Scientist: The target is small ribosomal subunit protein uS7c: MSRRSTAEKETAKSDPIYRNRLVNMLVNRILRHGKKSLAYRIIYRAMKNIQQKTEKNPLSVLRQAIRGVTPNVTVKTRRVGGSTYQVPIEIRSTQAKALAIRWLLGASRKRPPGRNMAFKLSYELMDAARENGNAIRKKEETHRMAEANRAFAHFR

The starting antibody Fv, with heavy (HC) and light (LC) chains each numbered sequentially, is: VH: EVQLLESGGGLVQPGGSLRLSCAASGFTDDNTVDSWVRQAPGKGLEWVSSIYGYDGRTYYADSVKGRFTISRDNSKNTLYLQMNSLRAEDTAVYYCARGELIPGFSAYSMDVWGQGTTVTVSS VL: QAVLTQPASLSASPGASASLTCTLRSGFNVGRADIYWYQQKPGSPPQYLLRYYSDSDKQQGSGVPSRFSGSKDASANAGILLISGLQSEDEADYYCMIKHGIYNVFGGGTKLTVL

Structure prediction before any mutation:
Amino acid sequence: MSRRSTAEKETAKSDPIYRNRLVNMLVNRILRHGKKSLAYRIIYRAMKNIQQKTEKNPLSVLRQAIRGVTPNVTVKTRRVGGSTYQVPIEIRSTQAKALAIRWLLGASRKRPPGRNMAFKLSYELMDAARENGNAIRKKEETHRMAEANRAFAHFR
Amino acid sequence: EVQLLESGGGLVQPGGSLRLSCAASGFTDDNTVDSWVRQAPGKGLEWVSSIYGYDGRTYYADSVKGRFTISRDNSKNTLYLQMNSLRAEDTAVYYCARGELIPGFSAYSMDVWGQGTTVTVSS
Amino acid sequence: QAVLTQPASLSASPGASASLTCTLRSGFNVGRADIYWYQQKPGSPPQYLLRYYSDSDKQQGSGVPSRFSGSKDASANAGILLISGLQSEDEADYYCMIKHGIYNVFGGGTKLTVL
């Protein structure tokens, strides 16, 4: 029924500028609990930087970046008969987009020091929109691991 | 106009080390990406490594990762490639190339190339 | 399984057109890639020709004649370099390149002969 209505209601409240679900997902994941106003500031500054650098709609760049990093499959550790296996698992669209966002934010944070988070995020997003960057690399590594372990798919 | 000139090539034994240099005549800024690209005798082009002016991040081809190190000295406007644990398959002409980022993206064209410096790894 | 595949050679007559292909391996999408083209004459370093992403997002190299142009064939998953009005000085090796993840990947090259 209303399984996550309270949490979804808080997260669906809202990106006041773009009114966009993906922006909201970024805001909810970029900072630790309780820092939403700073998260909004970082995300909006990143979006402004994207617009200035590309002269394109920053929502379009964001959608392209997330689409590029969104995996079709992941691997999970399973125990079967006392042994552990890396098992390929098909991933649902919502979970896949959440994972893509986690990879984009992680790759952004790991960029060399000397620039603020808004700047790092904007460049990782612009990279990913063109199939570049470490988030794209993370997706490709995950797909290769899933392919290498195809024989274990029946352990799902 | 940017001009690039490689130096430091030569004959070296397997397991040896060599340091290549690429002197640039033009300005280096945040939009600059410098790369090493090699070409074995009679073969095609192979990207080796790149360094970004924006944040100094470096990337390497899998064939050289852990053995080669790219760096840049902005005060001397010089790109370097430190090559360690050299193998016969590293024998090639090494080109440096400079490109500018596409506005707002990490993609670049490698607009300007040097003349190349030859590295021979042989007993 | 090479990421980029180019035919090893191609011949064409002066004044004709040559269409050089750069096919991406299954799992790559040409529609999402910037395709770079380079020309290399014997004894010389490569020279940048052009980049093609879309008709509204492309770049001609400095001093590169407009008879060199880029395009894509989505059904073949390939980038295309078109050289029209072929001249004898167009005889060269031609390389395509893409950027993917952290890698820059060159094709194997096509030797164009103008006869």

Colleague: Every structure and effect on binding here comes from computation rather than measurement.

Scientist: What do HC Y54N, P103G and S106E do in trial 1?

Colleague: The modelled interface deteriorates sharply. In the starting design, HC Y54 rests against target R115, HC P103 grazes target K53, and HC S106 hydrogen-bonds to target D127. Glutamate might repel that aspartate, but the variant has no reliable pose to check.

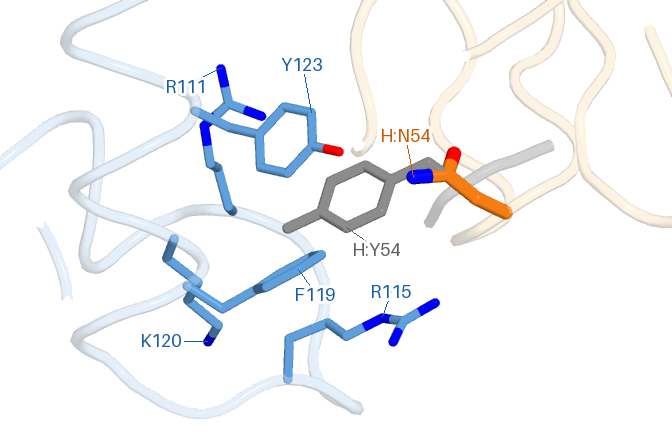
HC Y54N overlaid near target R111, R115 and F119, with the old side chain gray, the new orange and target residues blue. Each close-up shows one of several predicted models, with close polar atoms joined by dashes; the description keeps to bonds found in a majority of the models.

Scientist: And trial 2, with HC Y54G, R57K and S106G?

Colleague: It is strongly disfavored by the calculation. The glycines remove the ring beside target R115 and the hydroxyl near target D127, while lysine replaces the arginine lying against target P112. Lost contacts are a plausible cause, though the new arrangement is uncertain.

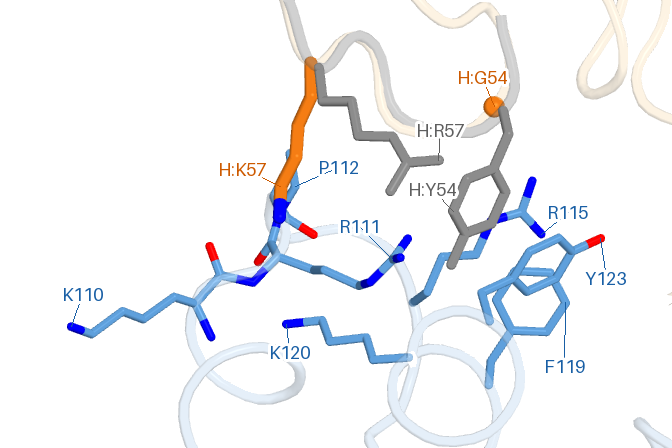
HC R57K and Y54G overlaid near target R111, P112 and R115.

Scientist: Trial 3 combines HC G104V with LC R32G and H100D.

Colleague: The modelled interface deteriorates greatly. HC G104 only brushes the target, but LC R32 forms a salt bridge with target E131, and LC H100 hydrogen-bonds to target E140. No dependable pose emerges; removing a positive charge and adding a negative one probably suits this acidic patch poorly.

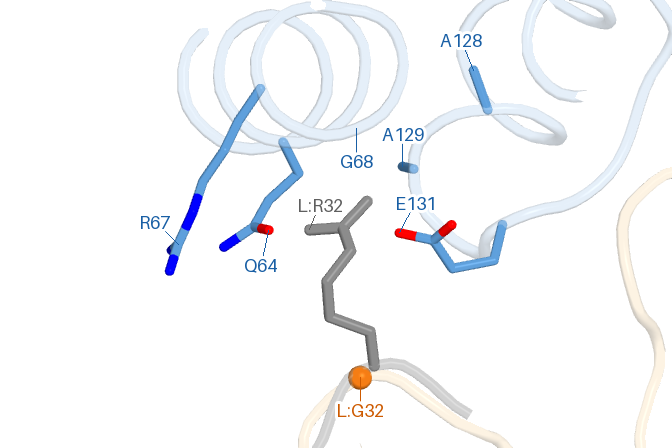
LC R32G overlaid near target Q64, R67 and E131.

Scientist: What about LC Y53E, K99L, H100N and I102Q in trial 4?

Colleague: The calculation heavily disfavors them. The original side chains lie against target R130, N132, E131 and R137, respectively. Much of the light chain's packing is altered at once, and without a trustworthy pose, no single mutation can be blamed.

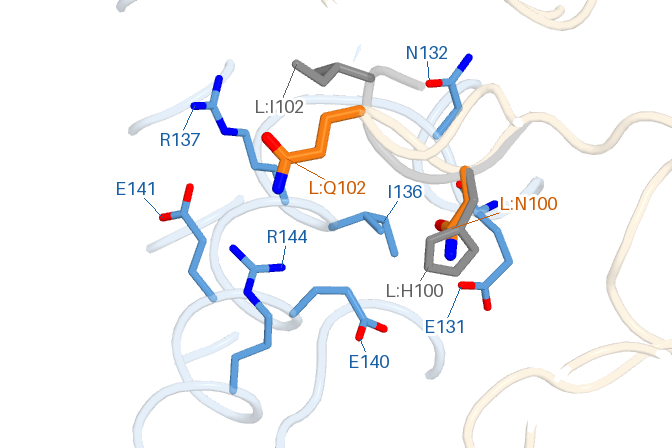
LC I102Q and H100N with target E131, R137 and E140.

Scientist: Trial 5 brings HC Y54W and R57K, plus LC Y53K and H100Y.

Colleague: Again the modelled interface deteriorates badly. Lysine puts a positive charge where LC Y53 meets target R130, and larger rings replace those beside target R115 and E140. Repulsion or crowding is possible, but the antibody cannot be placed with confidence.

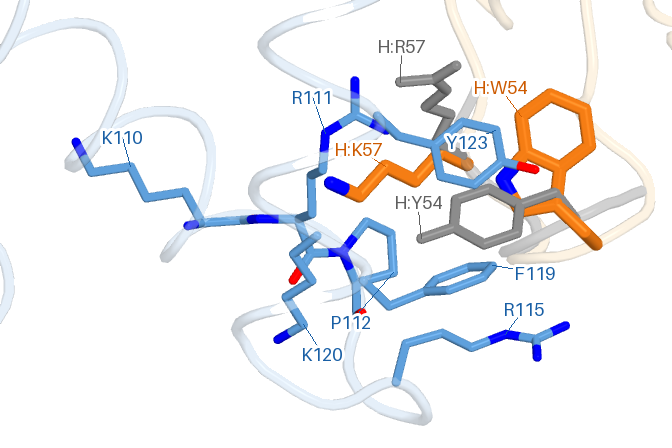
HC Y54W and R57K overlaid near target P112, R115 and F119.

Scientist: How does trial 6 fare, with HC R57V, G104Y and S106H, and LC H100I?

Colleague: It is strongly disfavored by the calculation. Isoleucine cannot keep LC H100's side-chain hydrogen bond to target E140, and rings replace small HC residues near target M126 and D127. They may not fit, although the geometry is unresolved.

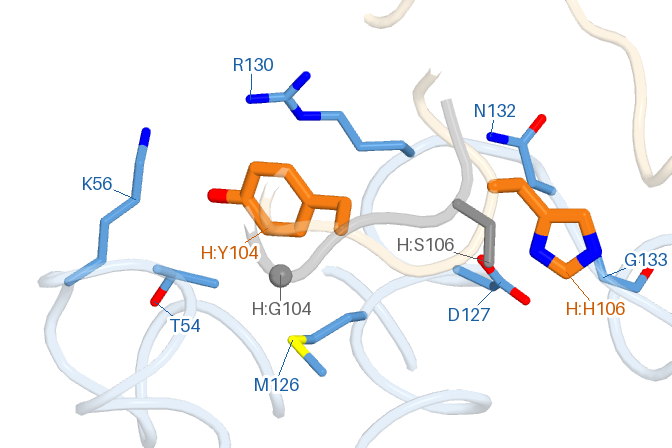
HC G104Y and S106H overlaid near target T54, M126 and D127.

Scientist: Trial 7 has HC I102E, P103A and S106E, with LC D57R.

Colleague: The modelled interface deteriorates steeply, so the starting design remains the parent sequence. LC D57 forms salt bridges with target K56 and R130, which arginine would be expected to repel. HC S106E again introduces an acid near target D127. With no credible pose, both explanations are inferences.

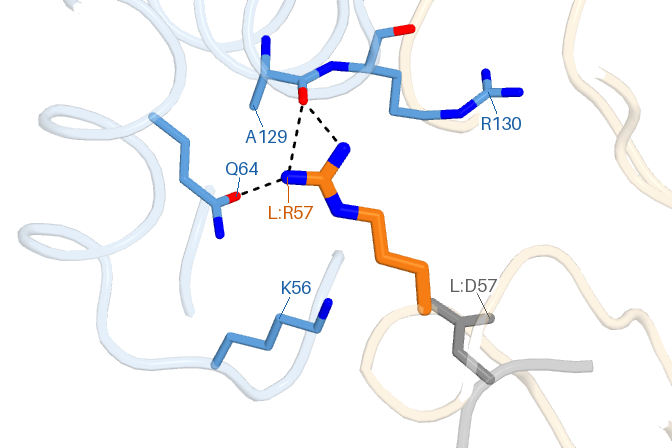
LC D57R with target K56 and R130.

Scientist: What happens with HC P103D, LC A33K and LC D57E in trial 8?

Colleague: The modelled interface improves greatly, and this becomes the parent sequence. LC A33 has no steady contact, whereas lysine reaches target E131 and forms a salt bridge. LC E57 keeps both bridges to target K56 and R130, and HC D103 stays peripheral. Elsewhere, HC Y54 gains hydrogen bonds to target R111 and R115, while LC R32 trades a hydrogen bond to target Q64 for packing against target R67. The new charge pair is an attractive explanation, but its contribution is not isolated.

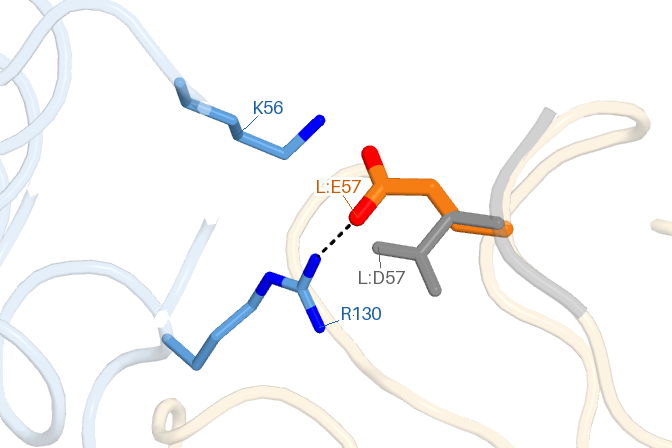
LC D57E with target K56 and R130.

Scientist: Trial 9 adds HC Y54N, L101A, I102P and S106N.

Colleague: It is favored by the calculation, and all four mutations join the parent sequence. HC N106 keeps a hydrogen bond to target D127 and adds packing there. HC N54 gives up tyrosine's hydrogen bonds and its contacts with target F119 and Y123, while HC positions 101 and 102 make no steady contact before or after.

LC K33 exchanges its salt bridge for hydrogen bonds to the backbone of target R130 and E131, and LC H100 also bonds to the latter's backbone. HC D30 loses its bridge to target R115. A closer fit around target D127 to E131 may outweigh these losses.

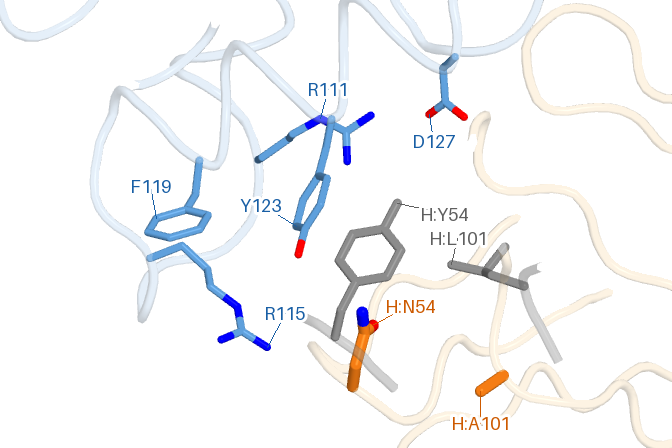
HC Y54N and L101A with target R111, R115, Y123 and D127.

Scientist: And HC N54R, R57K and A107I with LC E57D, in trial 10?

Colleague: The modelled interface deteriorates. The pose shifts, with HC R54 against target P112, HC K57 bonding to the backbone of target K110, and HC I107 skimming target R130. The shorter LC D57 bridges only to target R130, and HC F105 loses target T54, K56 and V61. Aspartate reaches target K56 in the starting design, so the shift may matter more than side-chain length.

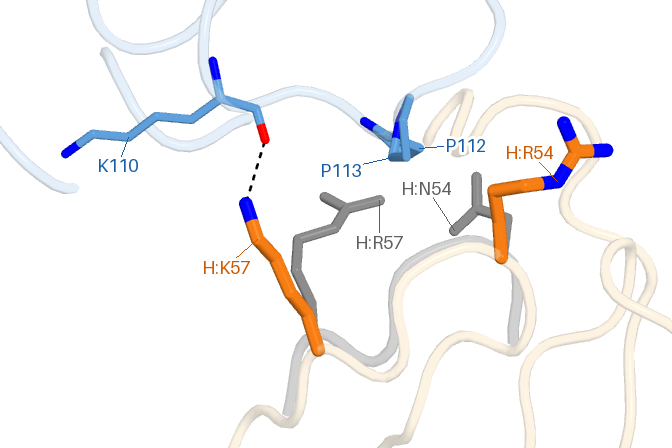
HC R57K and N54R near target K110, P112 and P113, with the parent overlaid on the new pose.

Scientist: Trial 11 makes HC P102L, G104I and F105L, plus LC R32N.

Colleague: The calculation disfavors it. HC F105 nestles among target T54, K56, V61, M126, A129 and R130, whereas leucine merely grazes target M126. HC L102 and I104 offer little contact. LC N32 hydrogen-bonds to target E131 in place of a salt bridge, though LC K33 regains its own. Losing the broad aromatic surface probably contributes.

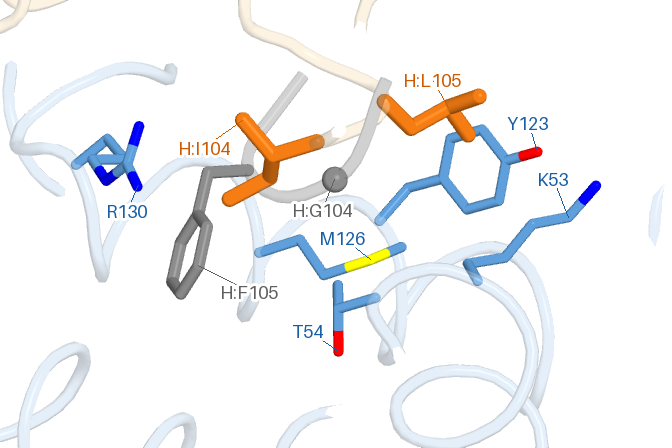
HC F105L and G104I near target T54, M126 and R130, with the parent overlaid on the new pose.

Scientist: What of LC Y53F, E57N, G101N and Y103H in trial 12?

Colleague: The modelled interface deteriorates severely, leaving no convincing pose. LC E57N removes the charge paired with target K56 and R130. LC G101 makes backbone-to-backbone hydrogen bonds with target E131 and G133, a close approach that a side chain might disturb.

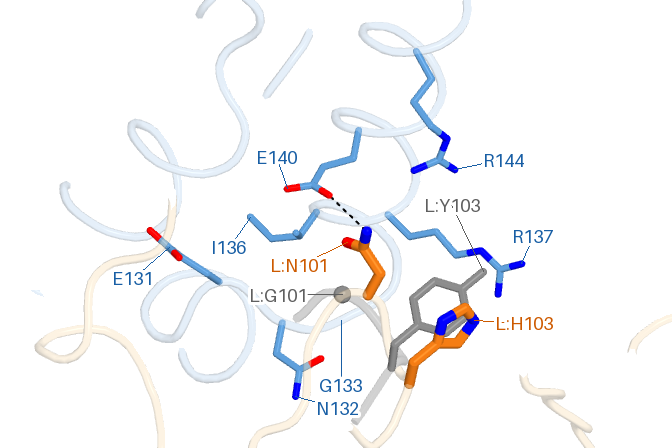
LC G101N and Y103H with target E131, G133 and R137.

Scientist: Trial 13 uses HC N54G and N106P with LC R32K.

Colleague: It is heavily disfavored by the calculation. HC P106 still touches target D127 but cannot donate a hydrogen bond. LC K32 loses the salt bridge to target E131 while staying near positively charged target R67, and HC G54 loses only a marginal contact. HC F105 also slips off target T54, K56 and V61. A new bridge from HC D103 to target R115 apparently fails to compensate.

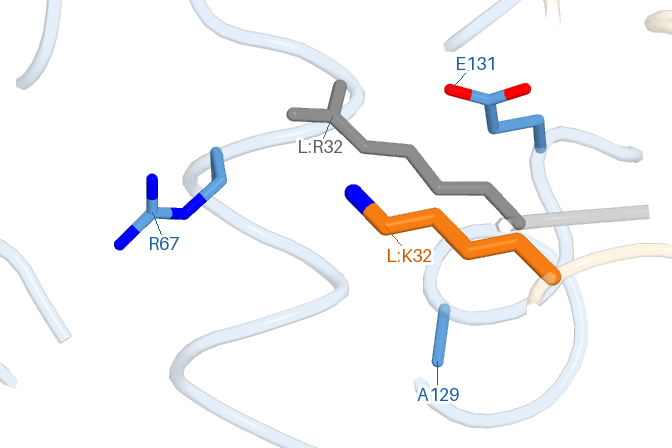
LC R32K with target R67, A129 and E131.

Scientist: How about trial 14, with HC D55G, HC F105Y and LC Y53L?

Colleague: The modelled interface deteriorates sharply. In a shifted pose, HC Y105 lies against target K53, Y123 and M126, keeping only the methionine among phenylalanine's partners. Its hydroxyl may suit the original site poorly. LC L53 only brushes target R130, HC G55 remains peripheral, and HC N106 loses its hydrogen bond to target D127. New bonds to target K110, R111 and R115 do not appear to offset this.

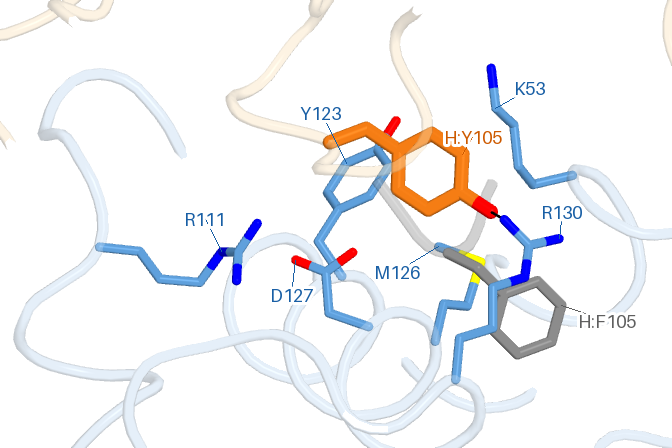
HC F105Y near target K53, Y123 and M126, with the parent overlaid on the new pose.

Scientist: Which design comes out best overall?

Colleague: The one from trial 9, strongly favored over the start by the calculation. It carries HC Y54N, L101A, I102P, P103D and S106N, with LC A33K and D57E: VH: EVQLLESGGGLVQPGGSLRLSCAASGFTDDNTVDSWVRQAPGKGLEWVSSIYGNDGRTYYADSVKGRFTISRDNSKNTLYLQMNSLRAEDTAVYYCARGEAPDGFNAYSMDVWGQGTTVTVSS VL: QAVLTQPASLSASPGASASLTCTLRSGFNVGRKDIYWYQQKPGSPPQYLLRYYSDSEKQQGSGVPSRFSGSKDASANAGILLISGLQSEDEADYYCMIKHGIYNVFGGGTKLTVL

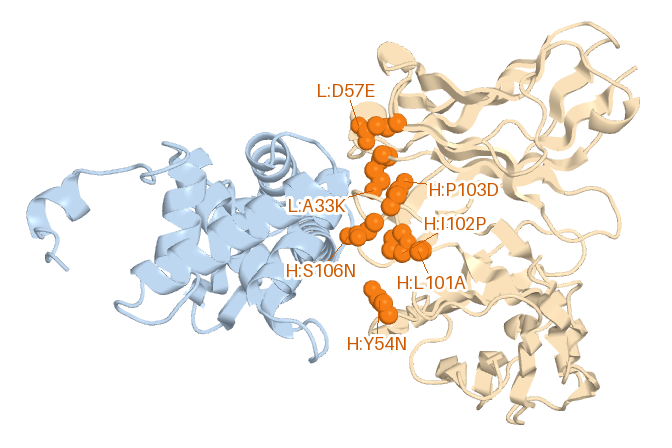
The final complex, with the target pale blue, the binder pale orange and mutated side chains as orange spheres.

Scientist: So what does this target want from a binder?

Colleague: The predictions favor phenylalanine at HC 105, against target V61 and M126, and a compact, neutral hydrogen-bond donor at HC 106 for target D127. They favor acids at LC 34 and 57 and tyrosine at LC 53 around target R130, with LC R32 and K33 beside target E131. LC H100, G101 and I102 supply a hydrogen bond to target E140, backbone pairing and packing against target R137.

Because the mutations come in groups, these individual preferences are inferred. The predictions argue against adding like charges near target D127, R130 or E140, replacing HC F105, or trading these central contacts for ones around target R111 and R115.